# Reading a lipoyl domain's edge, one side chain at a time

The target was a bacterial lipoyl-binding domain-containing protein. Domains of this family carry a lipoyl cofactor that shuttles reaction intermediates between the active sites of large enzyme complexes.

Target sequence: MSSAGQILVVVPDLGDSVTEATLTHWLAAVGTIVESGEAIAEVEAEKVNIEIPVDTRVRIDRHLVAEGDRVIIGAAIAEVTPVD

The binder was a nanobody, numbered here straight along its chain.

Starting binder sequence: EVQLLESGGGLVQPGGSLRLSCAASGRIDSSYSMGWFRQAPGKGREFVATILLRFGVKYYGDSVKGRFTISRDNSKNTAYLQMNSLRAEDTAVYYCAAIKSQYTIYVGSEYYDYWGQGTQVTVSS

Predicted structure:
Amino acid sequence: MSSAGQILVVVPDLGDSVTEATLTHWLAAVGTIVESGEAIAEVEAEKVNIEIPVDTRVRIDRHLVAEGDRVIIGAAIAEVTPVD
Amino acid sequence: EVQLLESGGGLVQPGGSLRLSCAASGRIDSSYSMGWFRQAPGKGREFVATILLRFGVKYYGDSVKGRFTISRDNSKNTAYLQMNSLRAEDTAVYYCAAIKSQYTIYVGSEYYDYWGQGTQVTVSS
């Protein structure tokens, strides 16, 4: 049974006609707590590096993709849990 | 104040289609996600779909993927749920929900801050 309450950080729209990127670096390790607005990953699309932040204070539970993987817009890259 | 108003529910035969709308007012802007949950009698609220308004990123529950499509109209601050190939098990009250989020998909209903009153969808079989 799929877990209710799953929380996924996704690849945002990266600009005109860009449909995919490469996840170049994880900036937050699994198990760490990241503050609102802090980046957890860096992706590269068409020679531009873009950092992907979290919306709220979270703990990183899993990385769903590896460095070097191709990711499309909307792909889930991390599972997280909100922390107070 | 933020308010969500659903419409478009009704009675439909299996295999049919319905389109739900959720109009948002107040402080909902592109920094929010809008989504749909549904609740059948005696069950908890099940995630149906969500859209991140700023980027148009969509995410679907497994039970509706391929049959339902979520979309938005930024000029009307409205989200839509197109429901095709409806089945008896889709019968439920459908709730629109919203939370401030640009990069994160929330599948659990417990995370959403704003809720509509719900609209009944009944698929008779």

The site posed a mixed chemical problem. The target offered a greasy run, Ile7 to Val10, with prolines at 12, 53 and 82 nearby. Set among these were acids, Asp13 and above all Asp55, which want polar partners. A binder had to cover the grease without stranding the charge.

In the starting model, the binder's third loop (CDR3) did most of this work. Its residues Tyr103, Ile105 and Val107 paired backbone to backbone with the target's Val10, Leu8 and Gln6. From CDR2, Phe55 rested on Pro12 and Asp13, Val57 on Gly74, and Tyr59 on Leu8.

Every structure and every binding outcome below was computed; none was measured in a laboratory. Each round tested one change on the best design so far, called the baseline.

## Round 1: p.Tyr111Gly

Binder Tyr111, late in CDR3, lay against the target's Gly5 and Ile7, and its side chain hydrogen-bonded to the backbone of Gly5. The change removed that side chain entirely.

Applied to this binder, p.Tyr111Gly was predicted to be strongly detrimental to binding the target, so the baseline stood. The model gave no reliable placement for Gly111. The likely reason is simple: glycine has neither a ring to cover Ile7 nor a side chain to bond with Gly5.

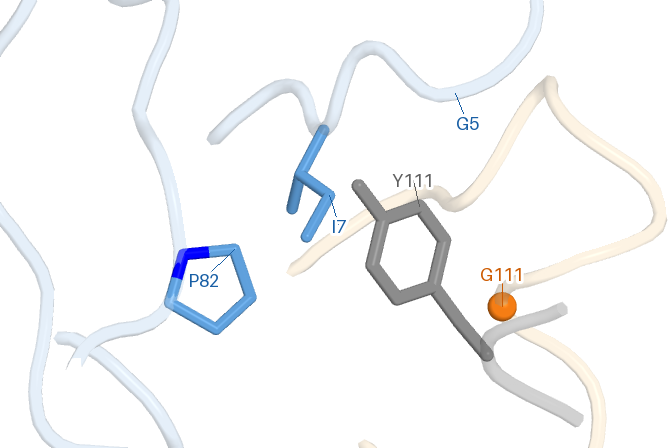
Close-up of p.Tyr111Gly, with the old side chain in gray, the new residue in orange and target residues Gly5, Ile7 and Pro82 in blue. These views use one predicted model apiece and draw its polar contacts as dashes; the discussion ignores those that don't recur across predictions.

## Round 2: p.Tyr103Asn

Binder Tyr103, in mid-CDR3, nestled among the target's Pro12, Pro53 and Asp55. Its backbone also hydrogen-bonded to Val10 and Asp55. Asparagine swapped the ring for a short, polar amide.

For this binder, p.Tyr103Asn was predicted to hinder binding, and it was not kept. The new side chain could not be placed with confidence. Asparagine probably covered the two prolines poorly, being small, polar and not aromatic.

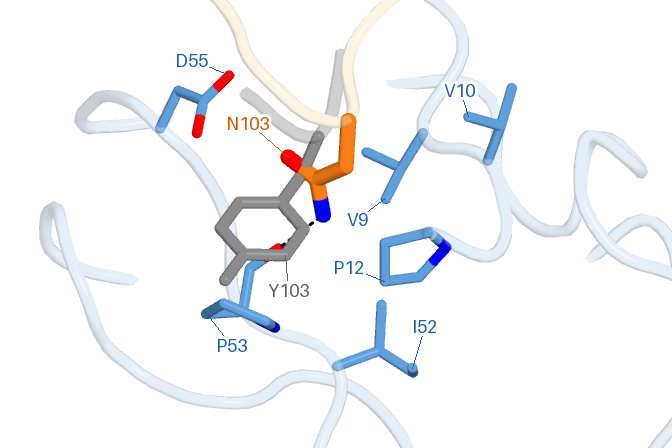
Close-up of p.Tyr103Asn beside target residues Val9, Val10, Pro12, Ile52, Pro53 and Asp55.

## Round 3: p.Thr104Tyr

Next along CDR3, binder Thr104 made two hydrogen bonds to the target's Asp55, one from its backbone and one from its side chain. Tyrosine kept a hydroxyl but added a large ring.

Against the baseline, the p.Thr104Tyr variant was predicted to lose on affinity, and the threonine stayed. This happened despite a longer contact list: Tyr104 reached Ile7, Val9, Val54, Asp55, Thr56, Val58 and Val80, with new hydrogen bonds to Asp55 and Thr56. Meanwhile, binder Tyr111 lost its bond to Gly5. The bulk of the new ring may have cost more than its contacts returned.

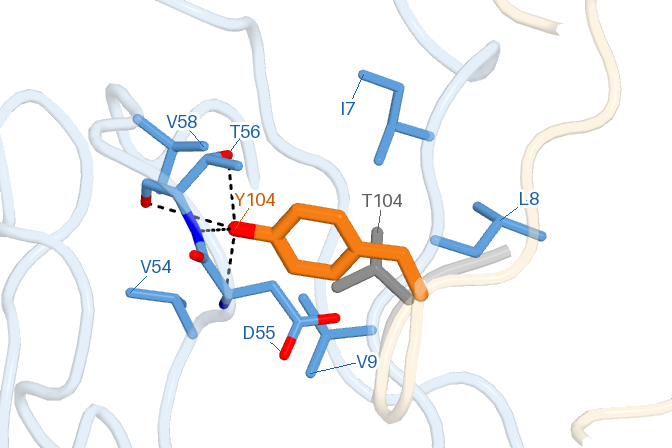
Close-up of p.Thr104Tyr, showing target residues Ile7, Leu8, Val9, Val54, Asp55, Thr56 and Val58.

## Round 4: p.Tyr103Arg

This round returned to binder Tyr103 and its place against Pro12, Pro53 and Asp55. Arginine is long and positively charged, so a partnership with the acid was conceivable.

The annotation for the binder: p.Tyr103Arg was predicted to make it bind the target much worse. The baseline was unchanged. No trustworthy position emerged for Arg103, so any pairing with Asp55 remains unseen. As with asparagine, the loss of the aromatic ring is the likeliest cause.

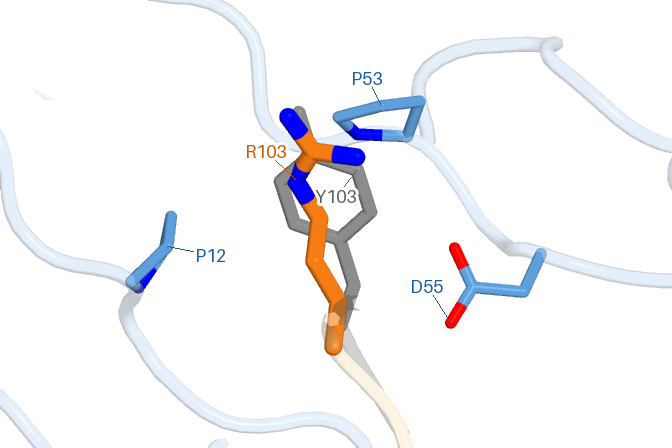
Close-up of p.Tyr103Arg near target residues Pro12, Pro53 and Asp55.

## Round 5: p.Gly108Ala

Binder Gly108, further along CDR3, only brushed the target's Gly5 and Gln6. Alanine added a single methyl group, the smallest side chain available.

When placed in the baseline, p.Gly108Ala was predicted to shift binding unfavorably, so glycine remained. The model was unsure where Ala108 sat. The loop may have had little room here for any side chain at all.

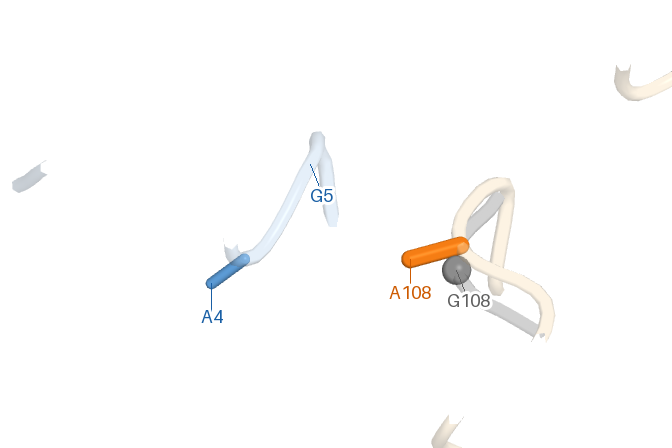
Close-up of p.Gly108Ala with target residues Ala4 and Gly5.

## Round 6: p.Tyr103Gln

Tyr103 came up again, with the same proline and Asp55 contacts at stake. Glutamine is longer than asparagine and, unlike arginine, uncharged.

As long as p.Tyr103Gln was included, the binder was expected to underperform the baseline by a wide margin. The change was dropped. Gln103 had no dependable placement either. Asparagine, arginine and glutamine differ in length and charge, but all are polar and none has a ring, which again points to the aromatic group.

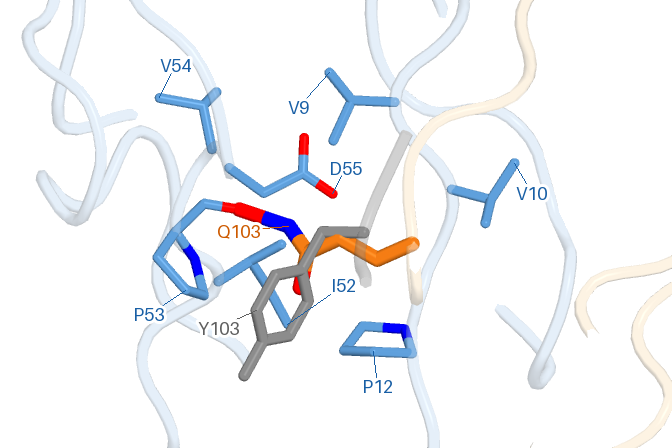
Close-up of p.Tyr103Gln among target residues Val9, Val10, Pro12, Ile52, Pro53, Val54 and Asp55.

## Round 7: p.Gly108Glu

At binder Gly108, lightly touching Gly5 and Gln6, glutamate introduced both length and a negative charge.

Applied to this binder, p.Gly108Glu was predicted to be severely detrimental to binding the target, and the baseline held. Glu108 could not be positioned reliably. Its size probably counted against it, as alanine's may have, and its charge had no evident positive partner among the nearby target residues.

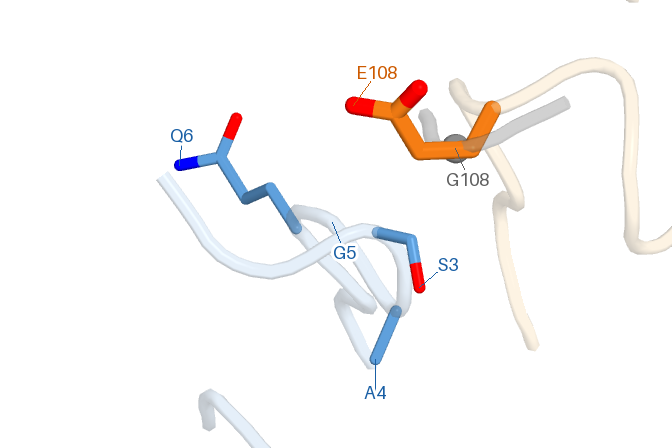
Close-up of p.Gly108Glu, showing target residues Ser3, Ala4, Gly5 and Gln6.

## Round 8: p.Glu110His

Binder Glu110, next to Tyr111 in CDR3, made only glancing contact with the target's Gly5. Histidine replaced its acidic chain with a ring that is mostly neutral at physiological pH.

For this binder, p.Glu110His was predicted to hinder binding badly, so Glu110 stayed. The histidine's pose was uncertain. So slight an original contact does not explain so large a predicted loss; the missing negative charge may matter within the binder itself.

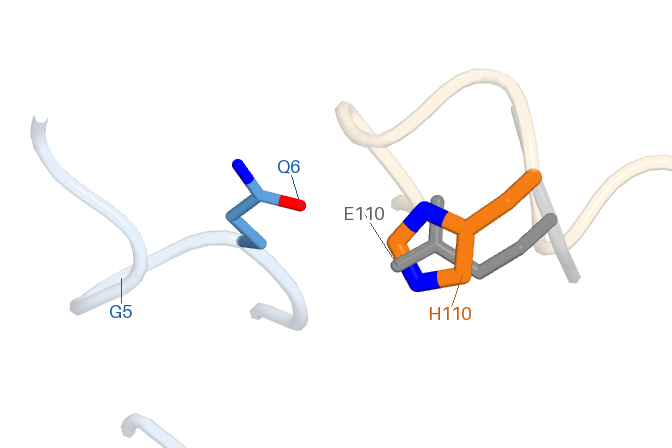
Close-up of p.Glu110His with target residues Gly5 and Gln6.

## Round 9: p.Gly108Thr

Binder Gly108 was tested once more where it skimmed Gly5 and Gln6, this time with threonine, a modest, uncharged side chain.

Against the baseline, the p.Gly108Thr variant was predicted to lose heavily on affinity. Glycine was retained. Thr108 also lacked a reliable pose. Since alanine, glutamate and threonine share little except being larger than glycine, crowding is the simplest inference.

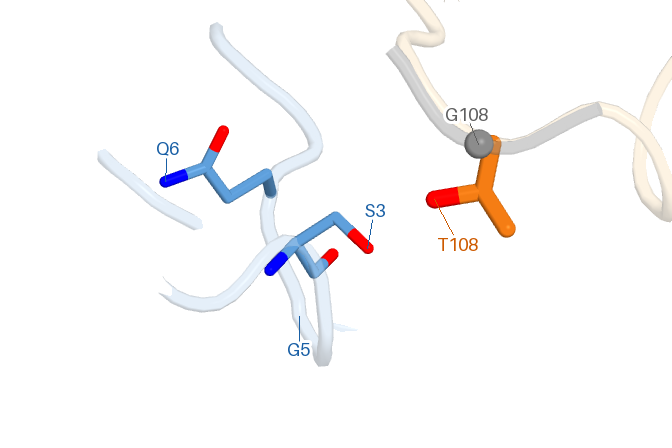
Close-up of p.Gly108Thr beside target residues Ser3, Gly5 and Gln6.

## Round 10: p.Tyr106Phe

Binder Tyr106, in CDR3, covered the target's Ile7. Phenylalanine kept the ring and removed only the hydroxyl.

The annotation for the binder: p.Tyr106Phe was predicted to make it bind the target worse. The baseline kept its tyrosine. Phe106 was not placed with confidence. The hydroxyl seems to have been useful, although the baseline model showed no hydrogen bond from it to the target.

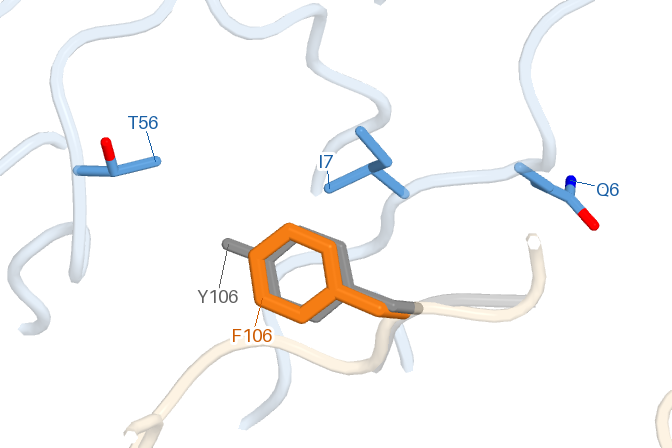
Close-up of p.Tyr106Phe, showing target residues Gln6, Ile7 and Thr56.

## Round 11: p.Ser33Ala

Binder Ser33 sat in CDR1, with no steady contact to the target. Alanine took away its hydroxyl.

When placed in the baseline, p.Ser33Ala was predicted to shift binding favorably, and it was carried forward. Ala33 made no steady target contact either, so the interface does not explain the gain. An indirect effect, such as a less polar interior supporting the loops, is possible.

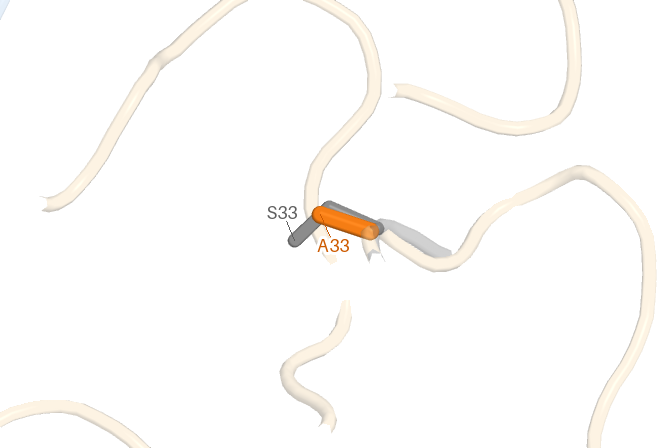
Close-up of p.Ser33Ala, where no target residue lies close enough to be drawn.

## Round 12: p.Ile105Met

Binder Ile105, at the heart of CDR3, paired through its backbone with the target's Leu8 and set its side chain against Val10. Methionine is also greasy, but longer and more flexible.

As long as p.Ile105Met was included, the binder was expected to underperform the baseline by a large margin, so isoleucine stayed. Yet the listed contacts with Leu8 and Val10 were the same. They cannot account for the result; the compact shape of isoleucine may simply have fitted better.

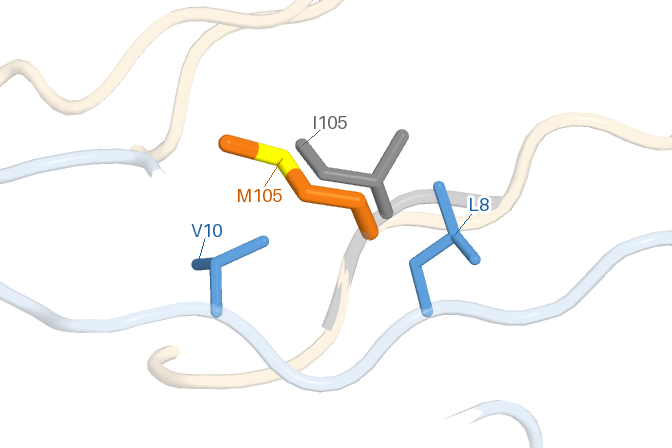
Close-up of p.Ile105Met with target residues Leu8 and Val10.

## Round 13: p.Gln102Ala

Binder Gln102 hydrogen-bonded to the target's Asp55 through its backbone. Alanine left that backbone in place but cut away the polar side chain.

Applied to this binder, p.Gln102Ala was predicted to be highly detrimental to binding the target, and it was rejected. The backbone bond to Asp55 survived, so the contacts do not explain the loss. The glutamine's polar amide may have helped in some way they do not show.

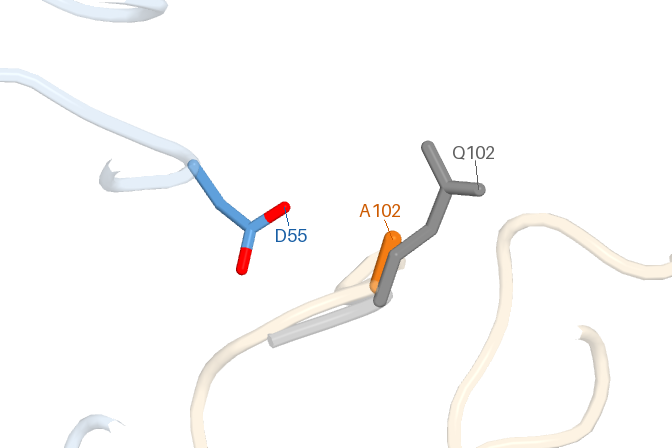
Close-up of p.Gln102Ala at target residue Asp55.

## Round 14: p.Ser101Ala

Binder Ser101, near the start of CDR3, hydrogen-bonded to the target's Asp55. Alanine could not make that bond from its side chain.

For this binder, p.Ser101Ala was predicted to help binding, and it joined Ala33 in the baseline. Ala101 merely grazed Asp55. Neighboring residues still bonded to that acid, so the serine's contribution may have been worth less than the cost of burying its polar group.

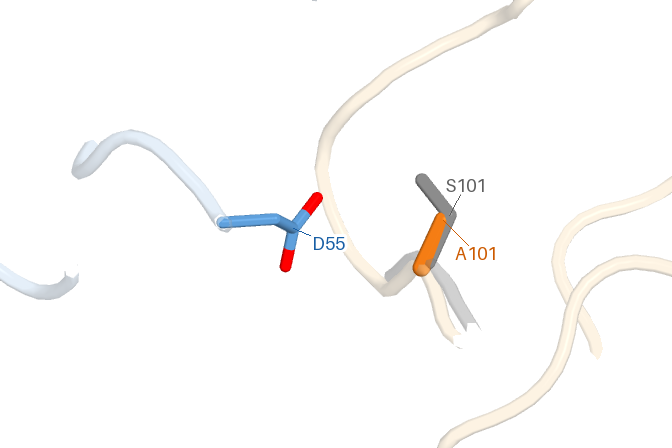
Close-up of p.Ser101Ala at target residue Asp55.

## Round 15: p.Thr104Ser

Binder Thr104 still held Asp55 with its backbone and side chain, and also rested against it. Serine kept the hydroxyl and lost a methyl group.

Against the baseline, the p.Thr104Ser variant was predicted to win on affinity, so Ser104 was carried forward. Both hydrogen bonds to Asp55 remained, while the packing contact disappeared. A smaller side chain probably eased the fit without giving up the polar partnership.

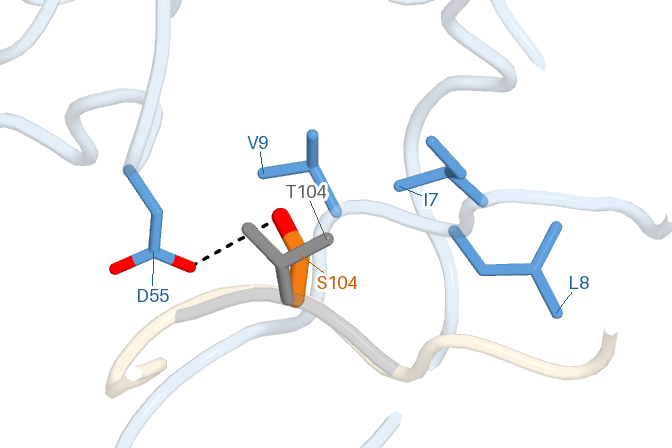
Close-up of p.Thr104Ser, showing target residues Ile7, Leu8, Val9 and Asp55.

## Round 16: p.Ser104Asn

The new Ser104, with its two bonds to Asp55, was the last residue changed. Asparagine is polar too, but bulkier, and carries an amide instead of a hydroxyl.

The annotation for the binder: p.Ser104Asn was predicted to make it bind the target worse, and serine stayed. Asn104 touched Ile7 and Asp55, and its side chain bonded to Asp55's backbone. Binder Tyr106 gained a bond to Asp55, but Tyr103 lost its contact with Pro12. As with tyrosine here, extra size may have outweighed the added contacts.

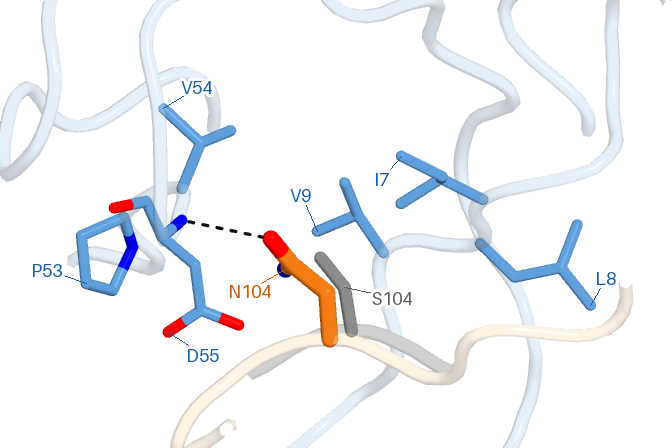
Close-up of p.Ser104Asn among target residues Ile7, Leu8, Val9, Pro53, Val54 and Asp55.

## The final design

The best design carried p.Ser33Ala, p.Ser101Ala and p.Thr104Ser, and was predicted to bind far better than the starting binder.

Final binder sequence: EVQLLESGGGLVQPGGSLRLSCAASGRIDSSYAMGWFRQAPGKGREFVATILLRFGVKYYGDSVKGRFTISRDNSKNTAYLQMNSLRAEDTAVYYCAAIKAQYSIYVGSEYYDYWGQGTQVTVSS

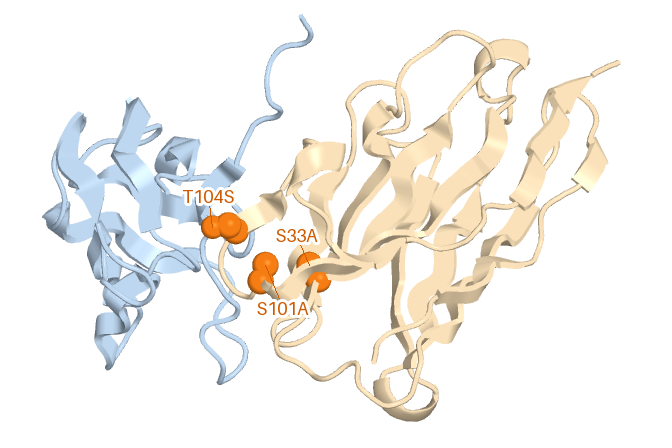
The whole final complex, with the target in pale blue, the binder in pale orange and the side chains that differ from the start as orange spheres.

## What this target wants from a binder

The predictions favor a CDR3 that pairs its backbone with the target's Gln6, Leu8 and Val10 and places aromatic side chains around that strand. Position 103 wants tyrosine against Pro12 and Pro53; all three polar, ringless replacements were predicted to lose. Tyr111 covers Ile7 and bonds to Gly5, though only glycine was tried in its place. Tyr106 appears to need its hydroxyl as well as its ring.

Asp55 wants polar company, but not at every position. A small hydroxyl side chain suits position 104, with serine favored over threonine, and both tyrosine and asparagine predicted to be worse. At position 101, alanine was favored even though it gave up a bond to the same acid. Contact lists alone, then, are a poor guide to predicted affinity.

Position 108 is best left as glycine, since every side chain tried there was predicted to hurt. Ile105, Gln102 and Glu110 are also best kept, though their contacts do not say why and each was tested with only one replacement. Alanine at position 33 is favored for equally unclear reasons. The CDR2 residues Phe55, Val57 and Tyr59 keep their contacts in the final model, but none was varied, so their importance remains an open question.